Q: What chemical problem does this site pose for a binder?

A: The target, an Spx/MgsR family RNA polymerase-binding regulatory protein from Chitinophagaceae, presents a polar patch where arginines, lysines and an aspartate surround small residues and exposed backbone. A binder must compensate for the water it displaces there. All structures and outcomes here are computed, not measured.

Q: The target sequence is: MYTVYGLASCDTVRKAIKWLKEANQSFQFHDFRKDGIDAQKINDWLSQMGVAVLLNKKSATWRGLNEAEQAKAATEQGAIQLMTQHPALIKRPVVEQHEKVIAVGFPAAGFGGV

The starting design, a 74-residue minibinder, is: QPRPLTPEERAARDAFIREQVRSIYADYGPDIPLEDVLDNVYDRAYEREPNGEPPAELLDIEVIAEFWAEVRRQ

Folding the sequences together gives this model.
Amino acid sequence: MYTVYGLASCDTVRKAIKWLKEANQSFQFHDFRKDGIDAQKINDWLSQMGVAVLLNKKSATWRGLNEAEQAKAATEQGAIQLMTQHPALIKRPVVEQHEKVIAVGFPAAGFGGV
Amino acid sequence: QPRPLTPEERAARDAFIREQVRSIYADYGPDIPLEDVLDNVYDRAYEREPNGEPPAELLDIEVIAEFWAEVRRQ
């Protein structure tokens, strides 16, 4: 019933999946690298939450971008381009139910209140 | 150009990064992409500083990559 988007080698994604398994919740995992992620999906997420929520500026990938690339994040279209080219810039996990985002990251209480 | 680290700052950096890359190796094995190693180290550094920024030297991409390469060789 849940869809978890992210990268398998991420601490926070592992915590989210562990919580779902221990809570006996049905879920699918979507790996950005193995399964891909396109601009249309990122645009849909931005319509639900916004760039400040979705774009991870506390990542090594962000720090590794030069100033011209980082400046692209000042617009929604530039942010979509960056996240499409560098999926590691997307805060993870993005968790959906019924095509609606219910969480970005892993909340301390887990997903139980949703 | 950033100032040179003091011996104390260098020792703290090296201890933190070595601990994290060894832990990441234990959790994920040698084949985890470097990008994901870096992001996990970043996440762990920020968790230590919830109200601010971690010391910049804990986030040095080249140093983290060097320690990761060392762990993979052992």

The mutations are all in the binder, and each round is compared with the parent, the best design so far. First, D36Y: D36, in helix 2, lies against target S9 and forms a salt bridge with target R33. Is the mutation positive, negative or null for affinity?

A: Strongly negative, by prediction. Tyrosine rests against target L7 and R33, but the salt bridge and S9 contact disappear. Packing probably cannot replace the charge pairing.

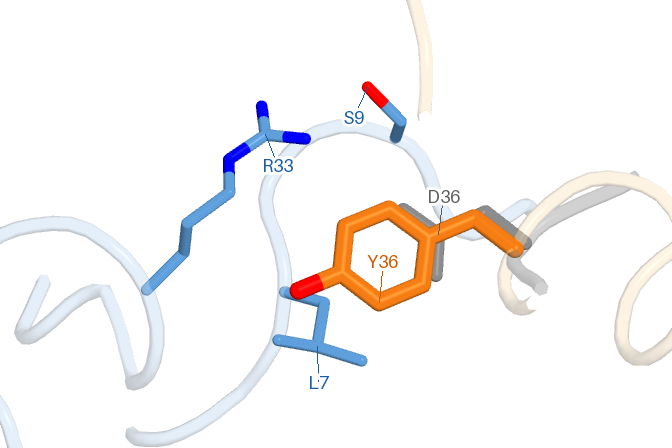
D36Y beside target L7, S9 and R33, with the old side chain gray, the new one orange and target residues blue. The close-ups each come from a single predicted structure, whose polar contacts are dashed; the discussion ignores those that don't recur across predictions.

Q: D27, in helix 1, sits near the like-charged target D11. Y42, in helix 2, covers target S59, A60 and R63, hydrogen-bonding to R63. Does D27Y+Y42D weaken binding?

A: Yes, it is predicted to. Y27 touches and hydrogen-bonds to target R14, while D42 pairs with target R63 and bonds to the A60 backbone. Losing the ring's coverage may outweigh these gains, though the mutations aren't separated.

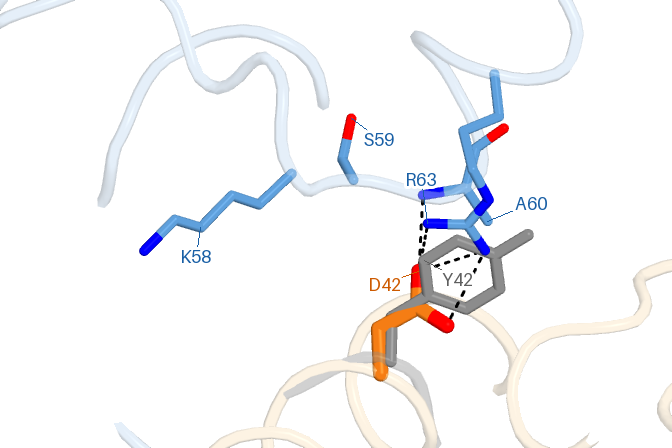
Y42D with target K58, S59, A60 and R63.

Q: D39, in helix 2, bonds to the backbone of target A60 and pairs with target R92. I61, in helix 3, touches target A60. With D39N+I61P, does the binder become less sticky?

A: No, it is modelled as stickier, and this becomes the parent. N39 gives up the salt bridge but bonds to the backbone of target A60 and T61, and to the T61 side chain. P61 makes no lasting contact, and binder D27 gains a salt bridge to target R14. The amide, both donor and acceptor, may suit this pocket, but neither mutation can be credited alone.

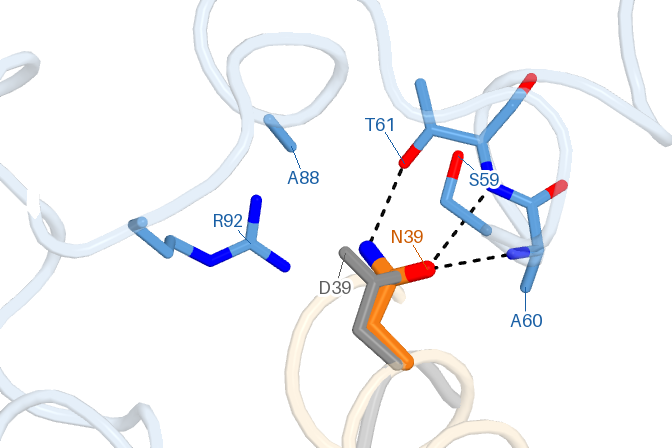
D39N with target S59, A60, T61, A88 and R92.

Q: In this parent, D36 bonds to target S9 and pairs with R33. Y46, in helix 2, rests on target K58 and bonds to R63. Assume D36S+Y46R is introduced. Is binding predicted to drop?

A: Yes, steeply. No reliable bound arrangement emerges, so new contacts can't be described. Removing an acid and adding a base plausibly suits this positive surface poorly.

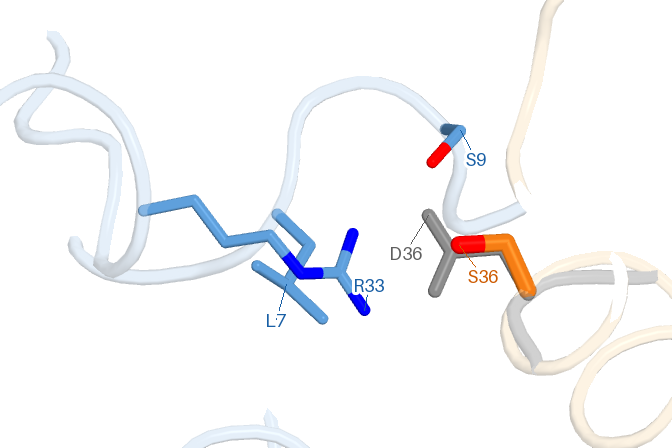
D36S laid onto the parent's pose, with target L7, S9 and R33.

Q: P61 has no stable hold on the target. What is your best estimate: does P61L strengthen, weaken or preserve binding?

A: It strengthens it, by this estimate, and is carried forward alongside N39. Leucine settles against target A60 and R63, although binder D27 trades its salt bridge to target R14 for a backbone hydrogen bond. The added nonpolar contact probably helps, as may leucine's preference for helices.

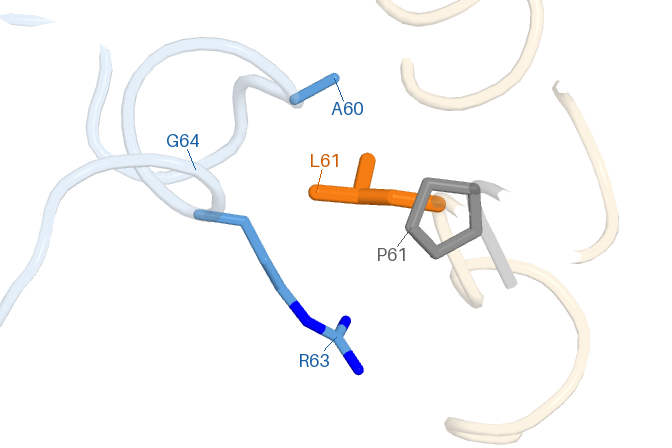
P61L with target A60, R63 and G64.

Q: L38, in helix 2, only grazes target A60. What's the binding outcome of L38M?

A: No meaningful shift is predicted, so L38 stays. Methionine is just as marginal a contact, suggesting this position contributes little directly.

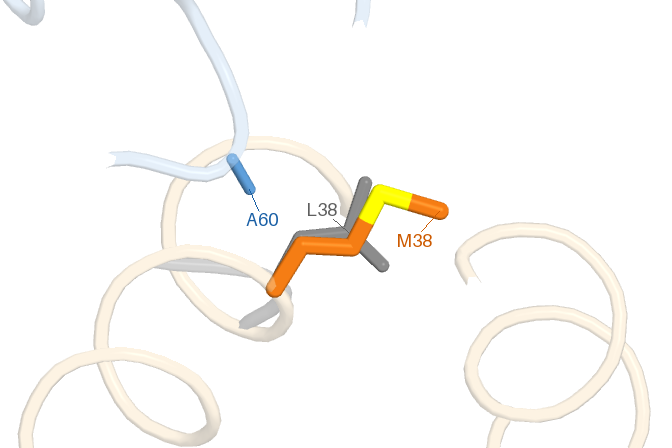
L38M beside target A60.

Q: N39 nestles against target A60 and hydrogen-bonds to A60 and T61. How do you rate N39Q for affinity?

A: Strongly negative, the predictions say. Glutamine keeps the bond to the target A60 backbone and touches S59, but loses the bonds to T61. An extra methylene probably pushes the amide out of register.

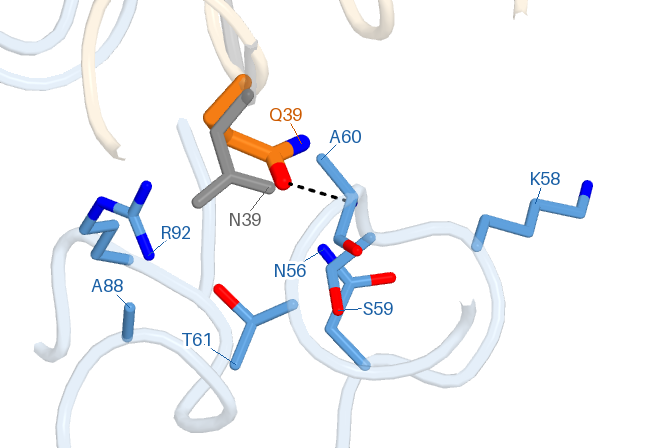
N39Q with target S59, A60, T61 and their neighbors.

Q: A56, in a binder loop, brushes target R63. Does A56Q weaken binding?

A: No, predicted binding looks unaffected, and the parent stands. Glutamine hydrogen-bonds to target R63, but such a peripheral bond may merely replace one with water.

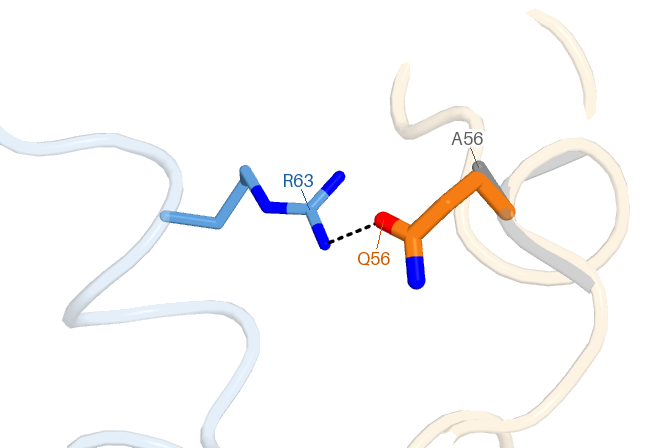
A56Q beside target R63.

Q: Y42 lies across target S59, A60 and R63, with a hydrogen bond to R63. Is the Y42F variant less sticky?

A: No, about equally sticky in the model, and Y42 is kept. Phenylalanine covers the same residues without the hydrogen bond, so the hydroxyl seems dispensable.

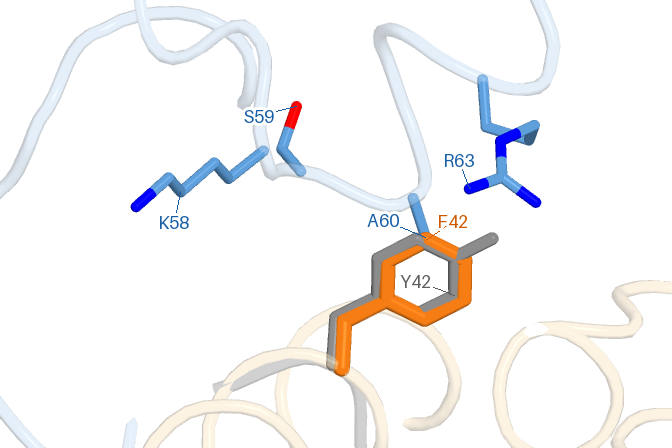
Y42F with target K58, S59, A60 and R63.

Q: N40, in helix 2, touches target D11 and bonds to the backbone of S9 and D11. Suppose N40R is introduced. Is binding predicted to drop?

A: Yes, sharply. Arginine pairs with target D11 but approaches the positive R14 and loses the backbone bonds. Binder Y28 also loses its bond to the target D11 backbone. A short amide apparently fits where a long cation disrupts.

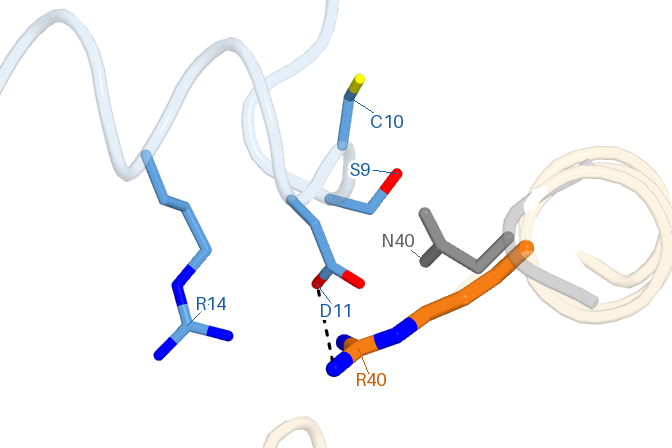
N40R with target S9, C10, D11 and R14.

Q: L61 rests on target A60 and R63. Would you estimate that L61Y strengthens, weakens or preserves binding?

A: Weakens, by this estimate. Tyrosine finds no consistent contact, perhaps because its rigid ring cannot settle where leucine does.

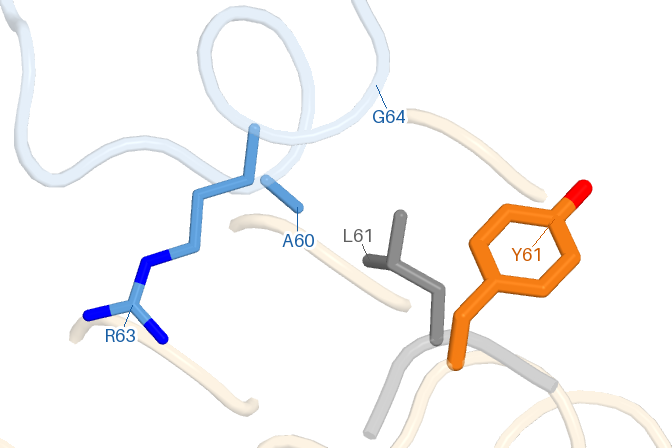
L61Y with target A60, R63 and G64.

Q: Back to Y42, spanning target S59, A60 and R63. What's the outcome of Y42L?

A: A reduction in predicted binding. Leucine reaches only target A60. Together with the phenylalanine and aspartate variants, this suggests that the broad aromatic face is what counts.

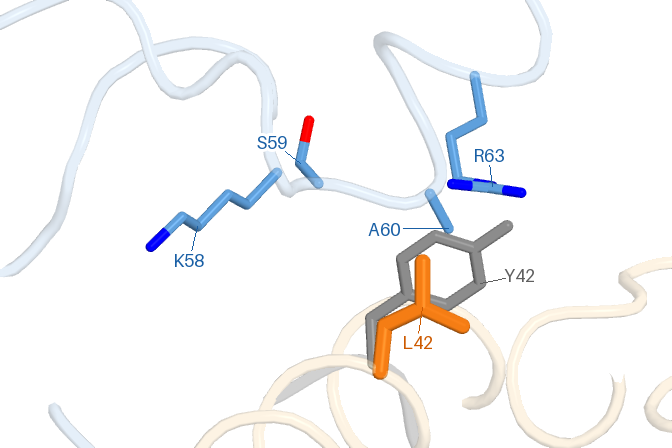
Y42L with target K58, S59, A60 and R63.

Q: L59, in a binder loop, just skims target R63. Is L59V positive, negative or null for affinity?

A: Negative, as computed. Valine makes no persistent target contact, but losing so faint a touch doesn't really explain the drop.

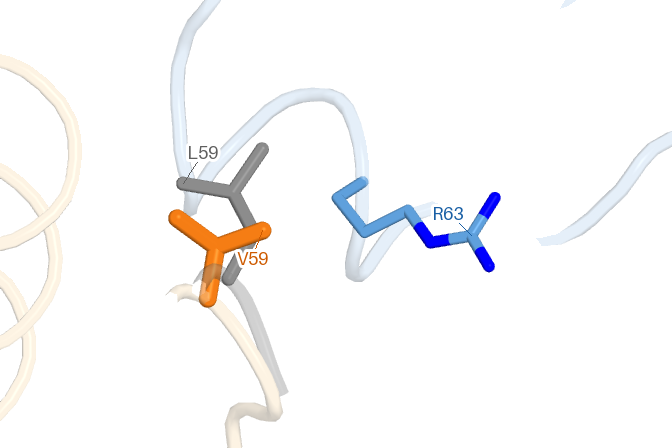
L59V beside target R63.

Q: E35, in helix 2, pairs with target R33, bonds to T61 and touches A88. Binder L59 is at the edge of target R63. Does E35W+L59W weaken binding?

A: Yes, greatly, in the prediction. W35 lies on target A60, T61 and G64, while W59 meets target R63 through packing and a backbone hydrogen bond. The lost polar bonds of E35 may be responsible, though either tryptophan could contribute.

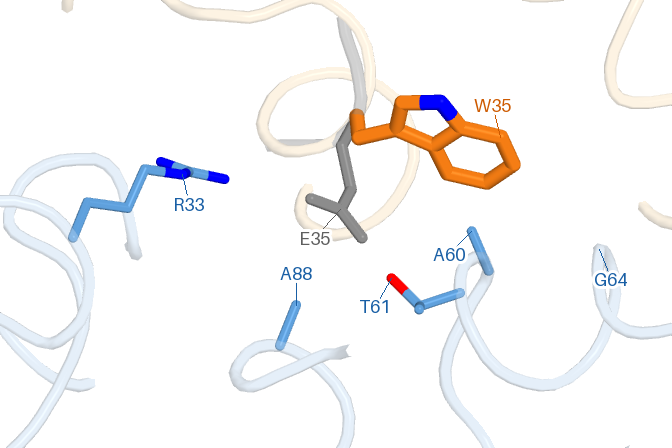
E35W with target R33, A60, T61, G64 and A88.

Q: L61 sits against target A60 and R63. Does L61R make the binder less sticky?

A: Yes, it is expected to be less sticky. Arginine bonds to the target A60 backbone but gives up leucine's packing, which probably matters more.

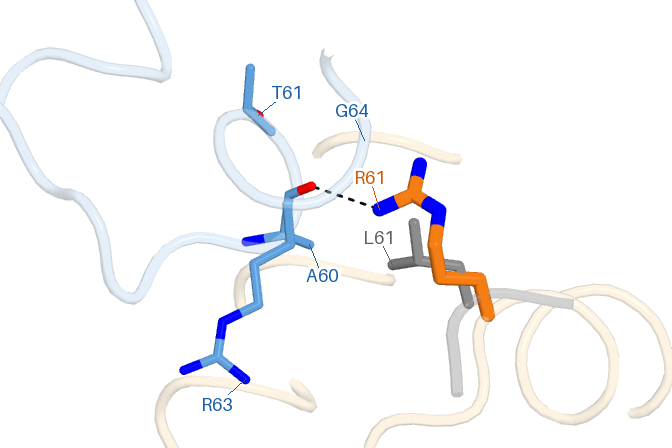
L61R with target A60, T61, R63 and G64.

Q: Y28, in helix 1, lies on target S9 and R14 and bonds to the backbone and side chain of D11. E35 engages target R33, T61 and A88. With Y28F+E35L, is binding predicted to drop?

A: Yes, it is. F28 keeps its packing but loses the bonds to target D11, and L35 only touches target T61. Both remove polar partners, and their shares of the loss can't be told apart.

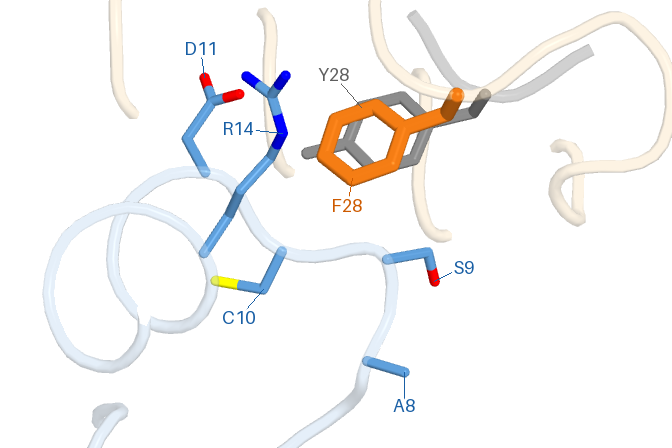
Y28F with target A8, S9, C10, D11 and R14.

Q: E35 has its salt bridge to target R33, its bond to T61 and its contact with A88. By your estimate, does E35R strengthen, weaken or preserve binding?

A: It weakens it greatly, by this estimate. R35 lies against target R33, putting like charges together. Repulsion replacing attraction is the likely cause, and all the variants here are consistent with a need for the acid.

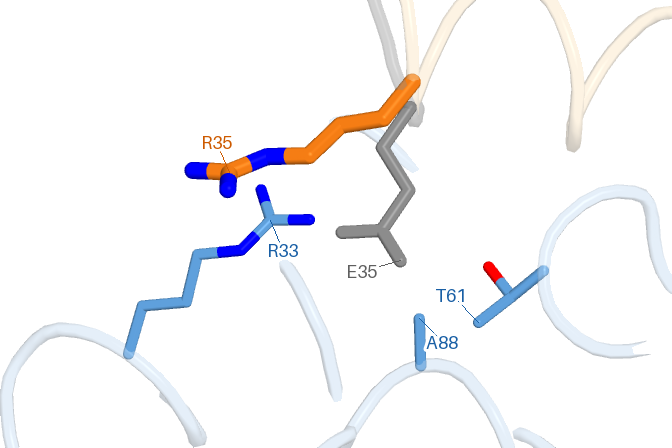
E35R with target R33, T61 and A88.

Q: Which design comes out best overall?

A: The one carrying D39N+I61L, reached by way of proline at 61. It has a confidently modelled interface and is predicted to bind far better than the start.

Its sequence is: QPRPLTPEERAARDAFIREQVRSIYADYGPDIPLEDVLNNVYDRAYEREPNGEPPAELLDLEVIAEFWAEVRRQ

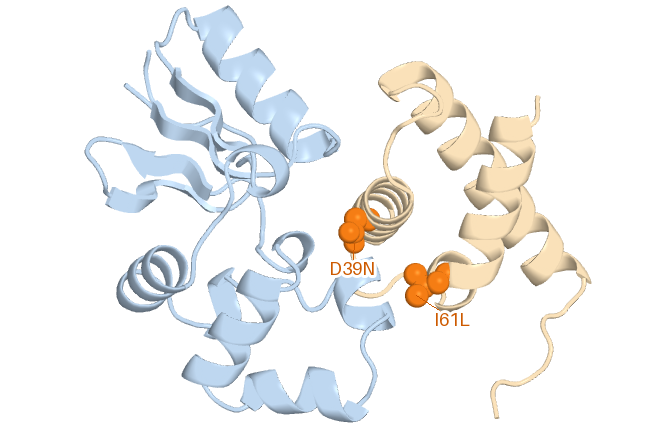
The final complex, with the target pale blue, the binder pale orange and side chains that differ from the start as orange spheres.

Q: So what does this target want from a binder?

A: The predictions favor acids at binder positions 35 and 36, facing target R33, and short amides at 39 and 40, bonding to the target backbone at A60 and T61 and at S9 and D11. They favor an aromatic ring at 42 over target S59, A60 and R63, with leucine at 61 beside it and leucine retained at 59. Y28 seems worth keeping for its bonds to target D11, though it is never changed alone. Binder R44 and E47 pair with target D11 and K15 but go untested, while 38 and 56 tolerate the substitutions tried.

The predictions disfavor arginine at 35, 40 or 61, bulky rings at 36 or 61, and a longer amide at 39. Above all, they discourage trading a well-placed polar bond for extra bulk.